User: How can an antibody grip a small, helical surface that mixes lysines and glutamines with histidines and aromatic rings? The target is the antitoxin of an Enterobacterales toxin-antitoxin system, and the binder is an Fv.

Target: MNPVIQKAIKIAGSQKELGSRVGVSQKTVHAWLHGADFAGKYILPIVTATEGKISAYEILNSLNKQDTK

Starting binder: VH: EVQLVESGPALVKPTQTLTLTCSFSGFSLSAANVGISWIRQPPGKALEWLALIDDLDEVVYITYSSSLKTRLTISKDTSKSQVVLTMTNMDPVDTATYYCARNYYDDDYDTEFADLWGRGTLVTVSS VL: QPVLTQPPSASGTPGQRVTISCSGSSSNIGSYSVSWYQQVPGTAPKLLIYGNDKRPSGVPDRFSGSKSATSASLAISGLQSEDEADYYCAAGDSSITYVMVFGGGTKLTVL

The two are predicted to dock like this:
């Protein structure tokens, strides 16, 4: 699991709620949680959705550690 | 009517690249909570999941089997309602029936499963 | 080796109840929902159970699923000759893939 996305889900309360705050479907959040790469355009929306409790740097680091293939 | 049909060569030589096409109808790949998986089954043996492609919120998400990811590439052709799988460096142990399937995600139970399967296509890798 | 372990075979007579086990670990069955597939020889798999215990439309209620800790079970009550098939469990796995990892399969023979 992606630990940064897991933390974001916990802050928002649910995968559905994080998705609503970010502007994506619950399935999209589910894919992110399980290690799917996500577009850089979602970095700042995730920072906003977590009220700044997760930094843009933490999110960028989670993408750099993902295997895109 | 929702359908998936696999197509590709019945026979490949060792080291060649396999290209398989899943032609689907009756649903959109961008529809909520659906994706396309590839799954294979060697003769008389168990099912093995290979790859998933999703088209979610105008972004394509791809997941590969960890053991095969260096050999696999999955892509979509939206103009043709097709998903294409490539597998490099084929070997006789890769002889199998290859299925494409629709993956469904159930929001209420946070679960992925293959709810509809194609009939499969047998690919034999010669010795 | 399959990450999810199933008995290679099972058998029963018409009218009996049979169970097929699926043993995993905290990284798969302990963390992800289980689905079950029926495969009649020479045909594609068909979804029987998703979300541990749910039946899709068209699957008879004599098929049921359950999960406890890191194991899952498929039960078939009122066994019929048409139930003779291979049965596969599947779940996500945190170290392999969240999508699905299949068990080794169980061949059910109806005597």
């Amino acid at each position: 699991m992606n630990p940064v996305i897991q933390k974001a889900i916990k802050i928002a309360g649910s995968q559905k709620e994080l998705g609503s705050r970010v502007g994506v479907s619950q399935k999209t959040v589910h894919a992110w949680l399980h290690g799917a790469d996500f577009a850089g355009k979602y970095i700042l929306p995730i920072v906003t959705a977590t009220e700044g409790k997760i930094s843009a740097y933490e999110i960028l680091n989670s993408l750099n550690k993902q295997d895109t293939k | 009517e929702v359908q998936l049909v696999e197509s590709g060569p019945a026979l490949v030589k060792p080291t060649q690249t396999l290209t398989l096409t899943c032609s689907f109808s009756g649903f959109s790949l961008s529809a909520a909570n659906v994706g396309i998986s590839w799954i294979r089954q060697p003769p008389g043996k168990a099912l093995e999941w290979l790859a998933l492609i999703d088209d979610l919120d105008e972004v394509v998400y791809i997941t590969y089997s960890s053991s095969l990811k260096t050999r696999l590439t999955i892509s979509k052709d939206t103009s043709k309602s097709q998903v294409v799988l490539t597998m490099t460096n084929m070997d006789p142990v890769d002889t199998a029936t290859y299925y494409c399937a629709r993956n469904y995600y159930d929001d209420d139970y946070d679960t992925e499963f293959a709810d509809l399967w194609g009939r499969g296509t047998l690919v034999t890798v010669s010795s | 080796q399959p990450v999810l372990t199933q008995p290679p075979s099972a058998s029963g007579t018409p009218g009996q109840r049979v169970t097929i086990s699926c043993s995993g670990s905290s990284s798969n069955i302990g963390s992800y929902s289980v689905s079950w597939y029926q495969q009649v020889p020479g045909t594609a798999p068909k979804l029987l159970i998703y979300g541990n215990d749910k039946r899709p439309s068209g699957v008879p209620d004599r098929f049921s699923g359950s999960k406890s800790a890191t194991s899952a079970s498929l039960a078939i009550s009122g066994l019929q000759s048409e139930d003779e098939a291979d049965y596969y469990c599947a779940a996500g796995d945190s170290s392999i893939t969240y999508v699905m990892v299949f068990g080794g399969g169980t061949k059910l023979t109806v005597l």

Advisor: Charged and polar groups need partners to replace the water they lose, while rings need snug packing. All structures and binding effects here are computed, not measured. Numbering is sequential along each chain; H: and L: mark the binder's heavy and light chains, and unprefixed residues are the target's.

Initially, CDR-H2 lies against S25, K27, T28 and W32, CDR-H3 meets Q15, Q26 and H30, and the light chain reaches H34.

User: Do H:E112D and L:Y98L compromise predicted binding relative to the start?

Advisor: Yes, they compromise it. H:E112 in CDR-H3 grazes K27 and H30, while L:Y98 in CDR-L3 rests against H30 and H34. Leucine may replace that flat ring poorly, but the variant has no reliable pose to check this against.

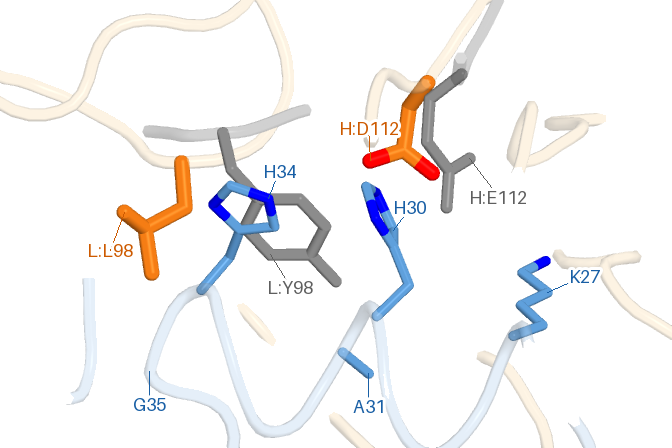
L:Y98L and H:E112D laid onto the earlier pose near K27, H30 and H34, with old side chains gray, new ones orange and target residues blue. Here and below, any dashes link polar atoms that lie close in one sampled model; the discussion ignores those that don't recur across predictions.

User: Does affinity rise or fall with H:D107I and L:Y32R?

Advisor: It is predicted to fall. H:D107 in CDR-H3 packs against Q26 and makes a backbone hydrogen bond to it; L:Y32 in CDR-L1 leans on H34. The mutations remove an acid and add a base, perhaps unhelpful near a lysine-bearing site, though the new placement is uncertain.

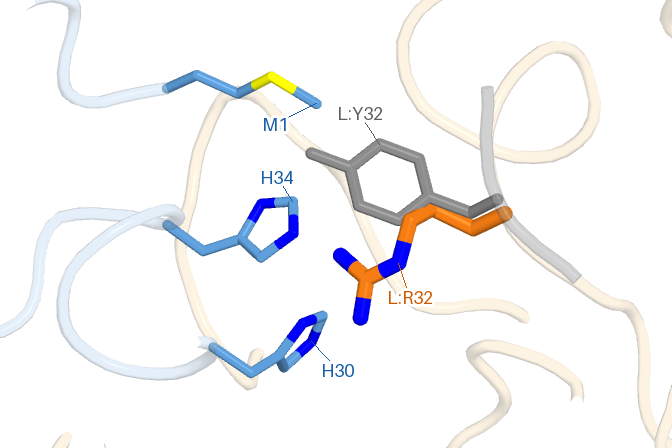
L:Y32R with M1, H30 and H34.

User: Are H:N33Y and H:D110S beneficial, detrimental or neutral?

Advisor: Detrimental, by prediction. H:N33 in CDR-H1 has a backbone hydrogen bond with K27, and H:D110 in CDR-H3 hydrogen-bonds to Q15 and H30. Serine may be too short to bridge that pair, or tyrosine too bulky; no dependable pose settles it.

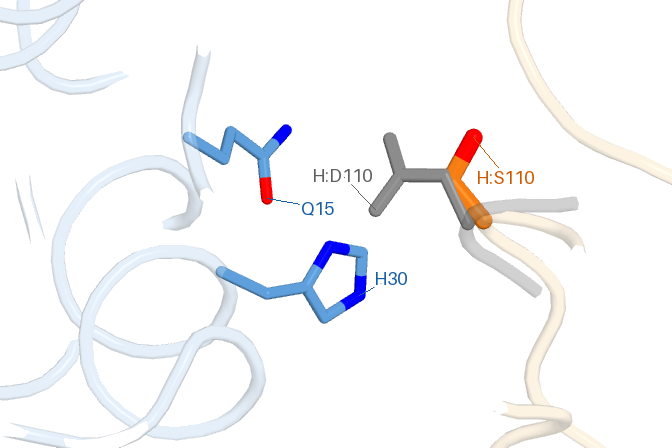
H:D110S laid onto the earlier pose beside Q15 and H30.

User: True or false: H:N33D with H:N103D would cost some binding.

Advisor: True, the model has it losing binding. H:N33 borders K27, whereas H:N103 in CDR-H3 has no lasting target contact. Extra acids near a lysine sound attractive, but they could repel the binder's many nearby carboxylates. With the complex unresolved, that is conjecture.

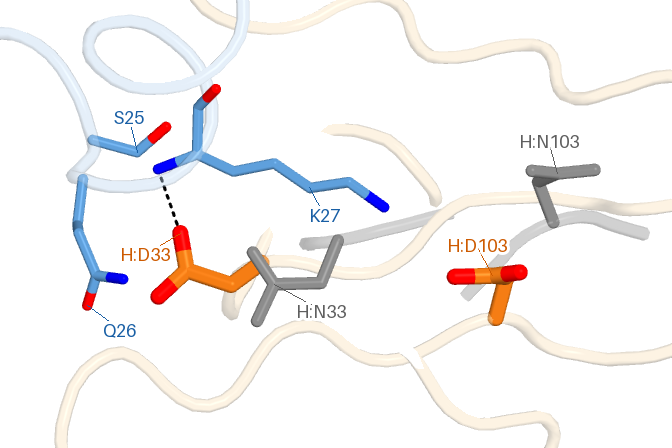
H:N33D and H:N103D near S25, Q26 and K27.

User: Suppose H:Y61H and L:Y98R were present. Would this be a poorer binder?

Advisor: No, a better one is predicted, and it becomes the current lead. In CDR-H2, H:Y61 hydrogen-bonds to W32 and packs against W32 and A36; histidine merely brushes A36. L:R98 lies against A31 and H34 instead of H30 and H34.

H:N33 loses its bond to K27, but H:D54, H:L56 and H:D57 gain packing on K27, A31 and S25, respectively. Closer seating of CDR-H2 may explain the gain.

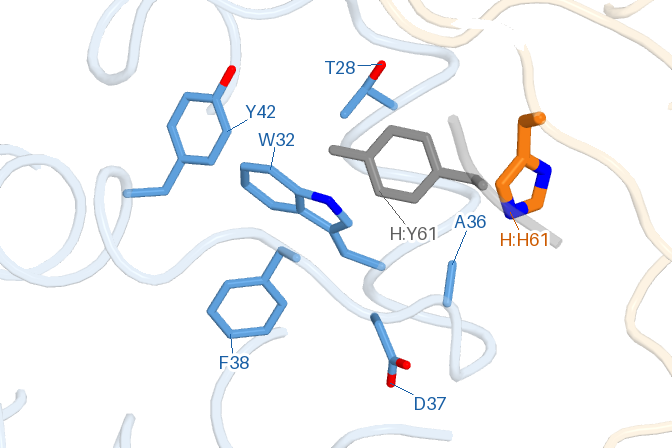
H:Y61H with W32, A36 and neighboring target residues.

User: What do H:L56I and H:H61Y do to affinity?

Advisor: They lower it sharply in the prediction. H:L56 in CDR-H2 covers K27, T28 and A31, while H:H61 only skims A36. Branching nearer the backbone and restoring the larger ring might strain this loop, but no trustworthy pose emerges.

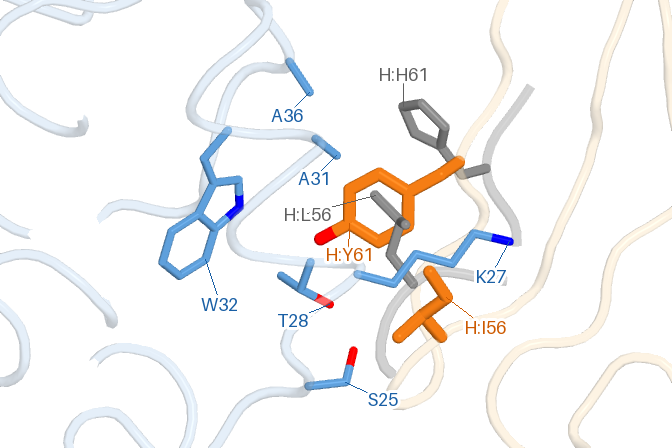
H:L56I and H:H61Y near K27, T28, A31 and A36.

User: Do H:V59G and H:H61Y compromise binding relative to the current lead?

Advisor: No, they are a predicted improvement, and both carry forward. The restored tyrosine packs against A36. Neither valine nor glycine at H:59 holds a target contact, yet H:D55 gains a backbone hydrogen bond to K27, and H:D57 gains one to T28 while trading packing on S25 for T28. Glycine plausibly lets CDR-H2 bend into a better fit.

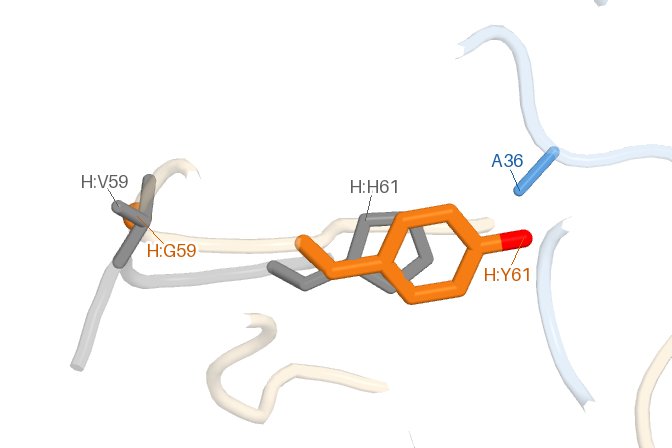
H:H61Y and H:V59G with A36.

User: Does the variant with H:L56I, L:S31E and L:R98Y gain or lose affinity?

Advisor: It loses a great deal of computed affinity. Isoleucine adds T28 to leucine's contacts with K27 and A31. In CDR-L1, L:S31 grazes M1 and H34, but glutamate finds no partner. L:Y98 packs against H34, giving up arginine's hold on G35 and the H34 backbone.

The binder shifts, gaining backbone bonds to K27 but losing hydrogen bonds from H:Y105 and H:D107 to Q26 and from L:Y32 to H34. Those losses may outweigh the gains.

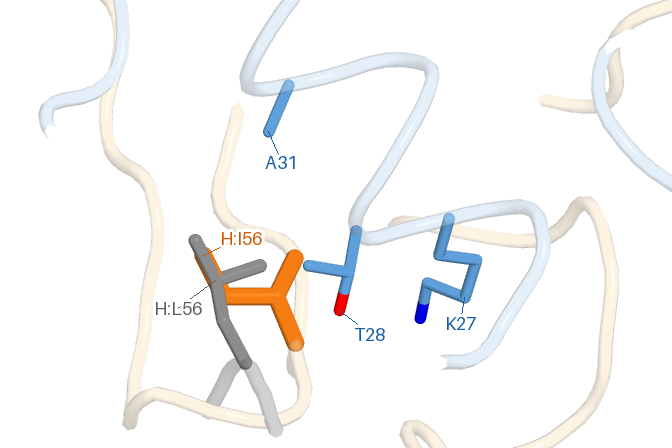
H:L56I with K27, T28 and A31.

User: Which label fits H:L56I with H:E112Y: beneficial, detrimental or neutral?

Advisor: Beneficial, as modelled, making this the current lead. Isoleucine again spans K27, T28 and A31, while H:Y112 only brushes K27 and H30. The pose moves: H:E58 swaps hydrogen bonds to W32 and the A39 backbone for a salt bridge with K41, H:Y61 slides from A36 to A31, and H:D110 packs against H30. Since H:L56I also appears in two losing rounds, its value seems to depend on its company.

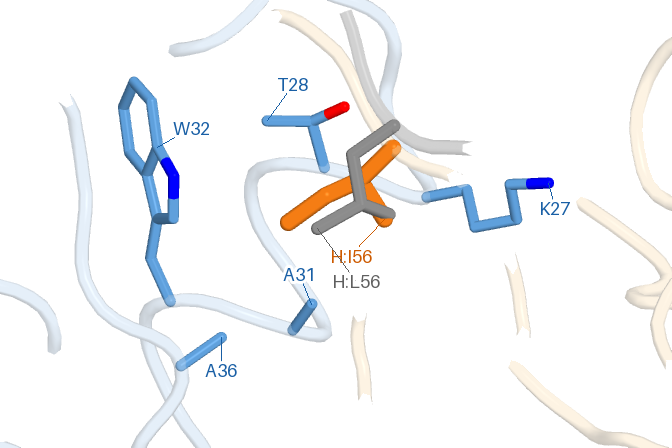
H:L56I among K27, T28, A31, W32 and A36.

User: True or false: H:D55T and H:Y112Q would cost binding.

Advisor: True, and the predicted loss is large. H:D55 in CDR-H2 makes a backbone hydrogen bond with K27, and H:Y112 sits at the fringe of K27 and H30. Threonine could in principle keep a backbone bond, so loop shape or charge may matter, but the variant cannot be placed reliably.

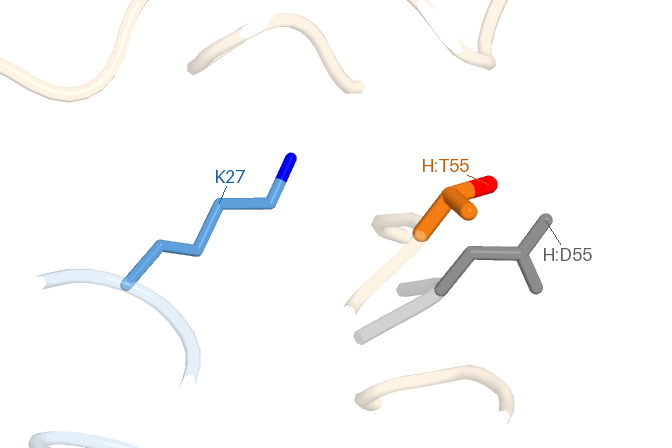
H:D55T beside K27.

User: With H:E58F and H:Y105V, would it be a poorer binder?

Advisor: Yes, far poorer by prediction. H:E58 in CDR-H2 pairs with K41 and packs against Y42. H:Y105 in CDR-H3 spreads across Q26, K27 and H30, hydrogen-bonding to Q26. Although no clear pose results, phenylalanine cannot form a salt bridge, and valine has neither tyrosine's reach nor its hydroxyl.

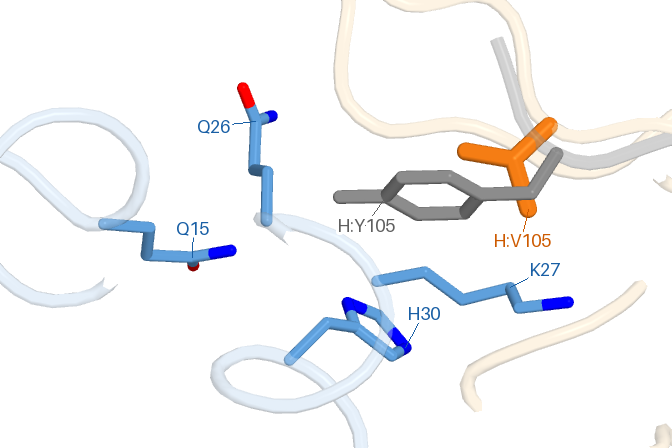
H:Y105V laid onto the earlier pose near Q15, Q26, K27 and H30.

User: What do H:E58D, L:Y32L and L:R98Y do to affinity?

Advisor: They raise predicted affinity, and all three enter the current lead. The shorter H:D58 keeps the K41 salt bridge and adds a hydrogen bond to Y42. L:R98 has no steady contact by now, whereas tyrosine packs against H30 and H34. L:Y32L gives up only a glancing touch on H34.

H:N33 also gains a hydrogen bond to K27, while H:D110 loses packing on H30. The aspartate and tyrosine are plausible contributors, though neither is tested alone.

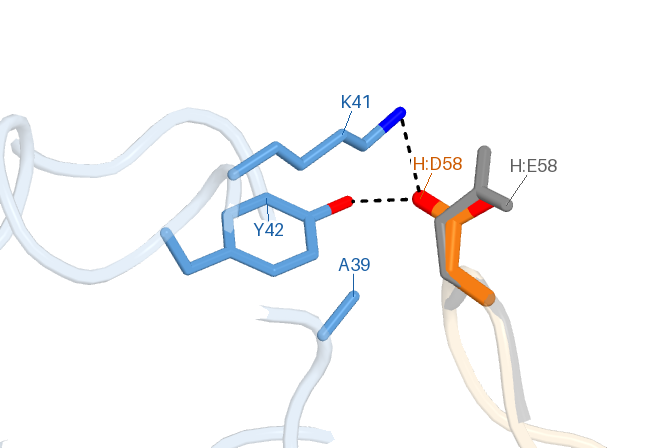
H:E58D with A39, K41 and Y42.

User: Do H:Y61F and H:D107F compromise binding?

Advisor: Yes, the prediction is weaker. H:F61 keeps A31 and H34 but loses tyrosine's contact with H30. H:F107 retains the backbone bond to Q26 and reaches K27, and H:D110 gains contacts with Q15 and Q26. However, H:Y105 lets go of Q26 and H:I56 of K27, suggesting that the new ring disturbs its neighbors.

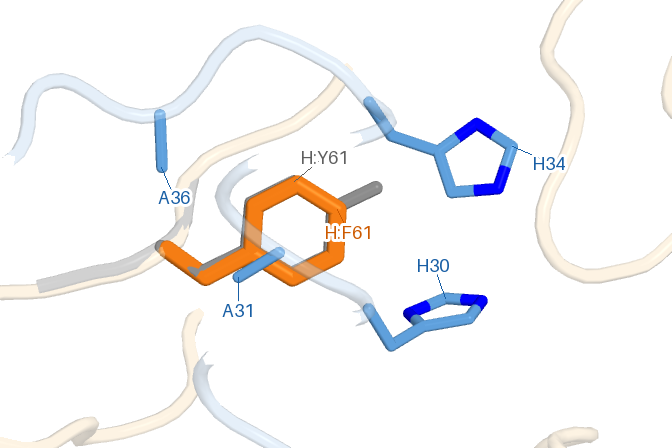
H:Y61F with H30, A31, H34 and A36.

User: Is affinity gained or lost with H:N33I and H:D110I?

Advisor: Much is lost, according to the model. H:N33's hydrogen bond to K27 dwindles to a faint touch, and H:I110 packs against Q15 and H30 where aspartate hydrogen-bonds to both. Covering polar groups without supplying partners probably explains the cost.

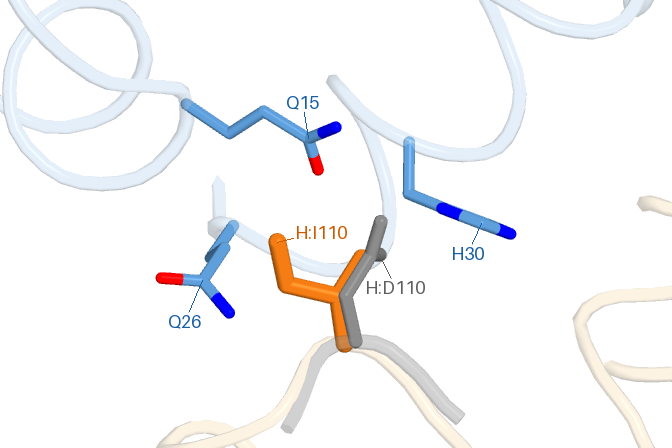
H:D110I with Q15, Q26 and H30.

User: Beneficial, detrimental or neutral: H:D58S with L:Y98K?

Advisor: Detrimental in the prediction. Serine hydrogen-bonds to W32 and packs against W32, F38 and Y42, while H:D57 gains a backbone bond to Y42. But the K41 salt bridge is gone, and lysine loses tyrosine's contacts with H30 and H34. The new contacts apparently cannot repay those losses.

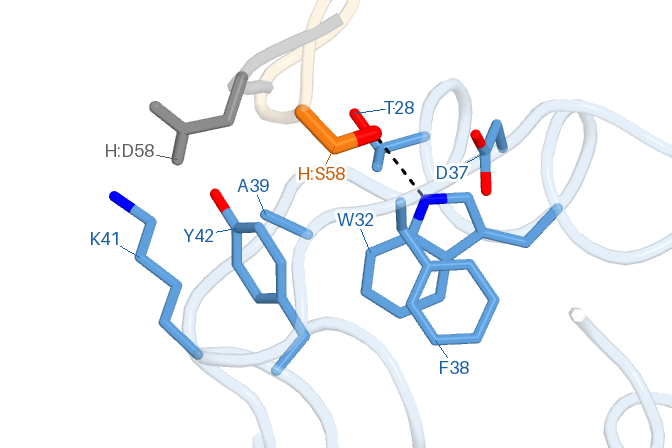
H:D58S with W32, F38, K41 and Y42.

User: True or false: H:D54N, H:D110S and H:Y112K would cost binding.

Advisor: True, with a steep predicted drop. H:D54 in CDR-H2 forms a salt bridge with K27, H:D110 bonds to Q15 and H30, and H:Y112 skirts K27 and H30. Removing two acids and adding a lysine could repel K27, although the variant's position is undetermined.

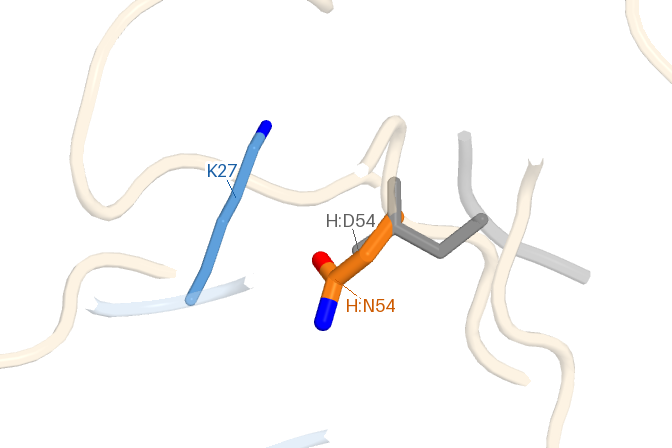
H:D54N beside K27.

User: Would H:N33Y and H:D54S make it a poorer binder?

Advisor: Yes, a much poorer one is expected. Both original residues hold K27, one by a hydrogen bond and the other by a salt bridge. No convincing pose remains, but serine lacks the charge, and tyrosine may crowd the lysine.

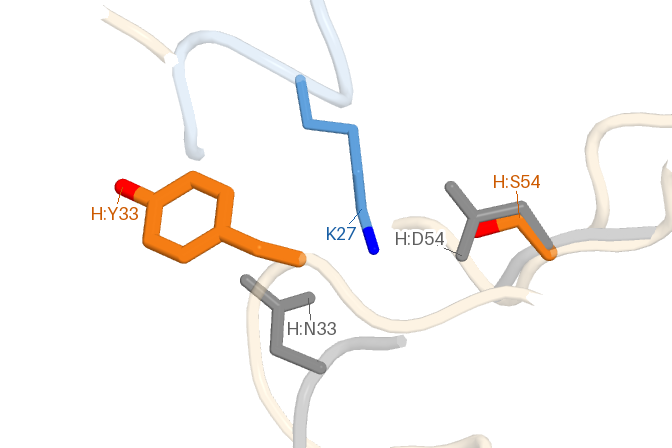
H:N33Y and H:D54S laid onto the earlier pose at K27.

User: What is the effect of H:I56Q and H:Y61H on affinity?

Advisor: Computed affinity falls heavily. H:I56 covers K27, T28 and A31, and H:Y61 covers H30, A31 and H34. More polar replacements may suit this helix face poorly, though the pose is too uncertain to tell. H:Y61H belongs to an earlier improvement, made when that residue faced W32 and A36.

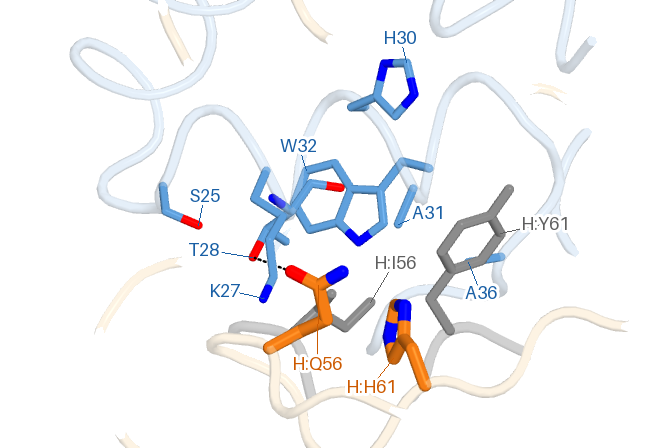
H:I56Q and H:Y61H near K27, T28, H30 and A31.

User: Which design comes out best overall?

Advisor: The lead from round twelve, carrying H:L56I, H:E58D, H:V59G, H:E112Y and L:Y32L. It is predicted to bind far better than the start, with a confidently modelled interface.

Final binder: VH: EVQLVESGPALVKPTQTLTLTCSFSGFSLSAANVGISWIRQPPGKALEWLALIDDIDDGVYITYSSSLKTRLTISKDTSKSQVVLTMTNMDPVDTATYYCARNYYDDDYDTYFADLWGRGTLVTVSS VL: QPVLTQPPSASGTPGQRVTISCSGSSSNIGSLSVSWYQQVPGTAPKLLIYGNDKRPSGVPDRFSGSKSATSASLAISGLQSEDEADYYCAAGDSSITYVMVFGGGTKLTVL

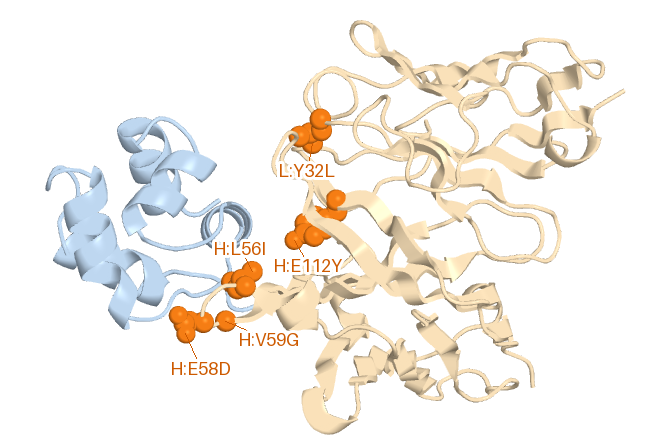
The whole final complex, with the target pale blue, the binder pale orange and side chains that differ from the start as orange spheres.

User: What does this target want from a binder?

Advisor: The predictions favor polar partners surrounding a patch of close packing, though mutations come in groups, so individual roles are inferred. K27 is central, held by an acid at H:54, an amide at H:33 and the backbone of H:55. Aspartates also suit H:57 for S25 and T28, H:58 for K41 and Y42, and H:110 for Q15 and H30.

Along the helix, the favored design has an aliphatic side chain at H:56 and tyrosines at H:61, H:105 and L:98, with H:D107 beside Q26. Glycine at H:59 may help CDR-H2 settle, and the heavy-chain framework contacts the target's K69.

The predictions argue against removing the acids that meet K27 and K41, replacing hydrogen-bonding side chains with hydrocarbon, or adding acids and bulk without a clear partner. They also caution against judging a mutation in isolation, since H:L56I, H:Y61H and L:R98Y each appear in both gains and losses.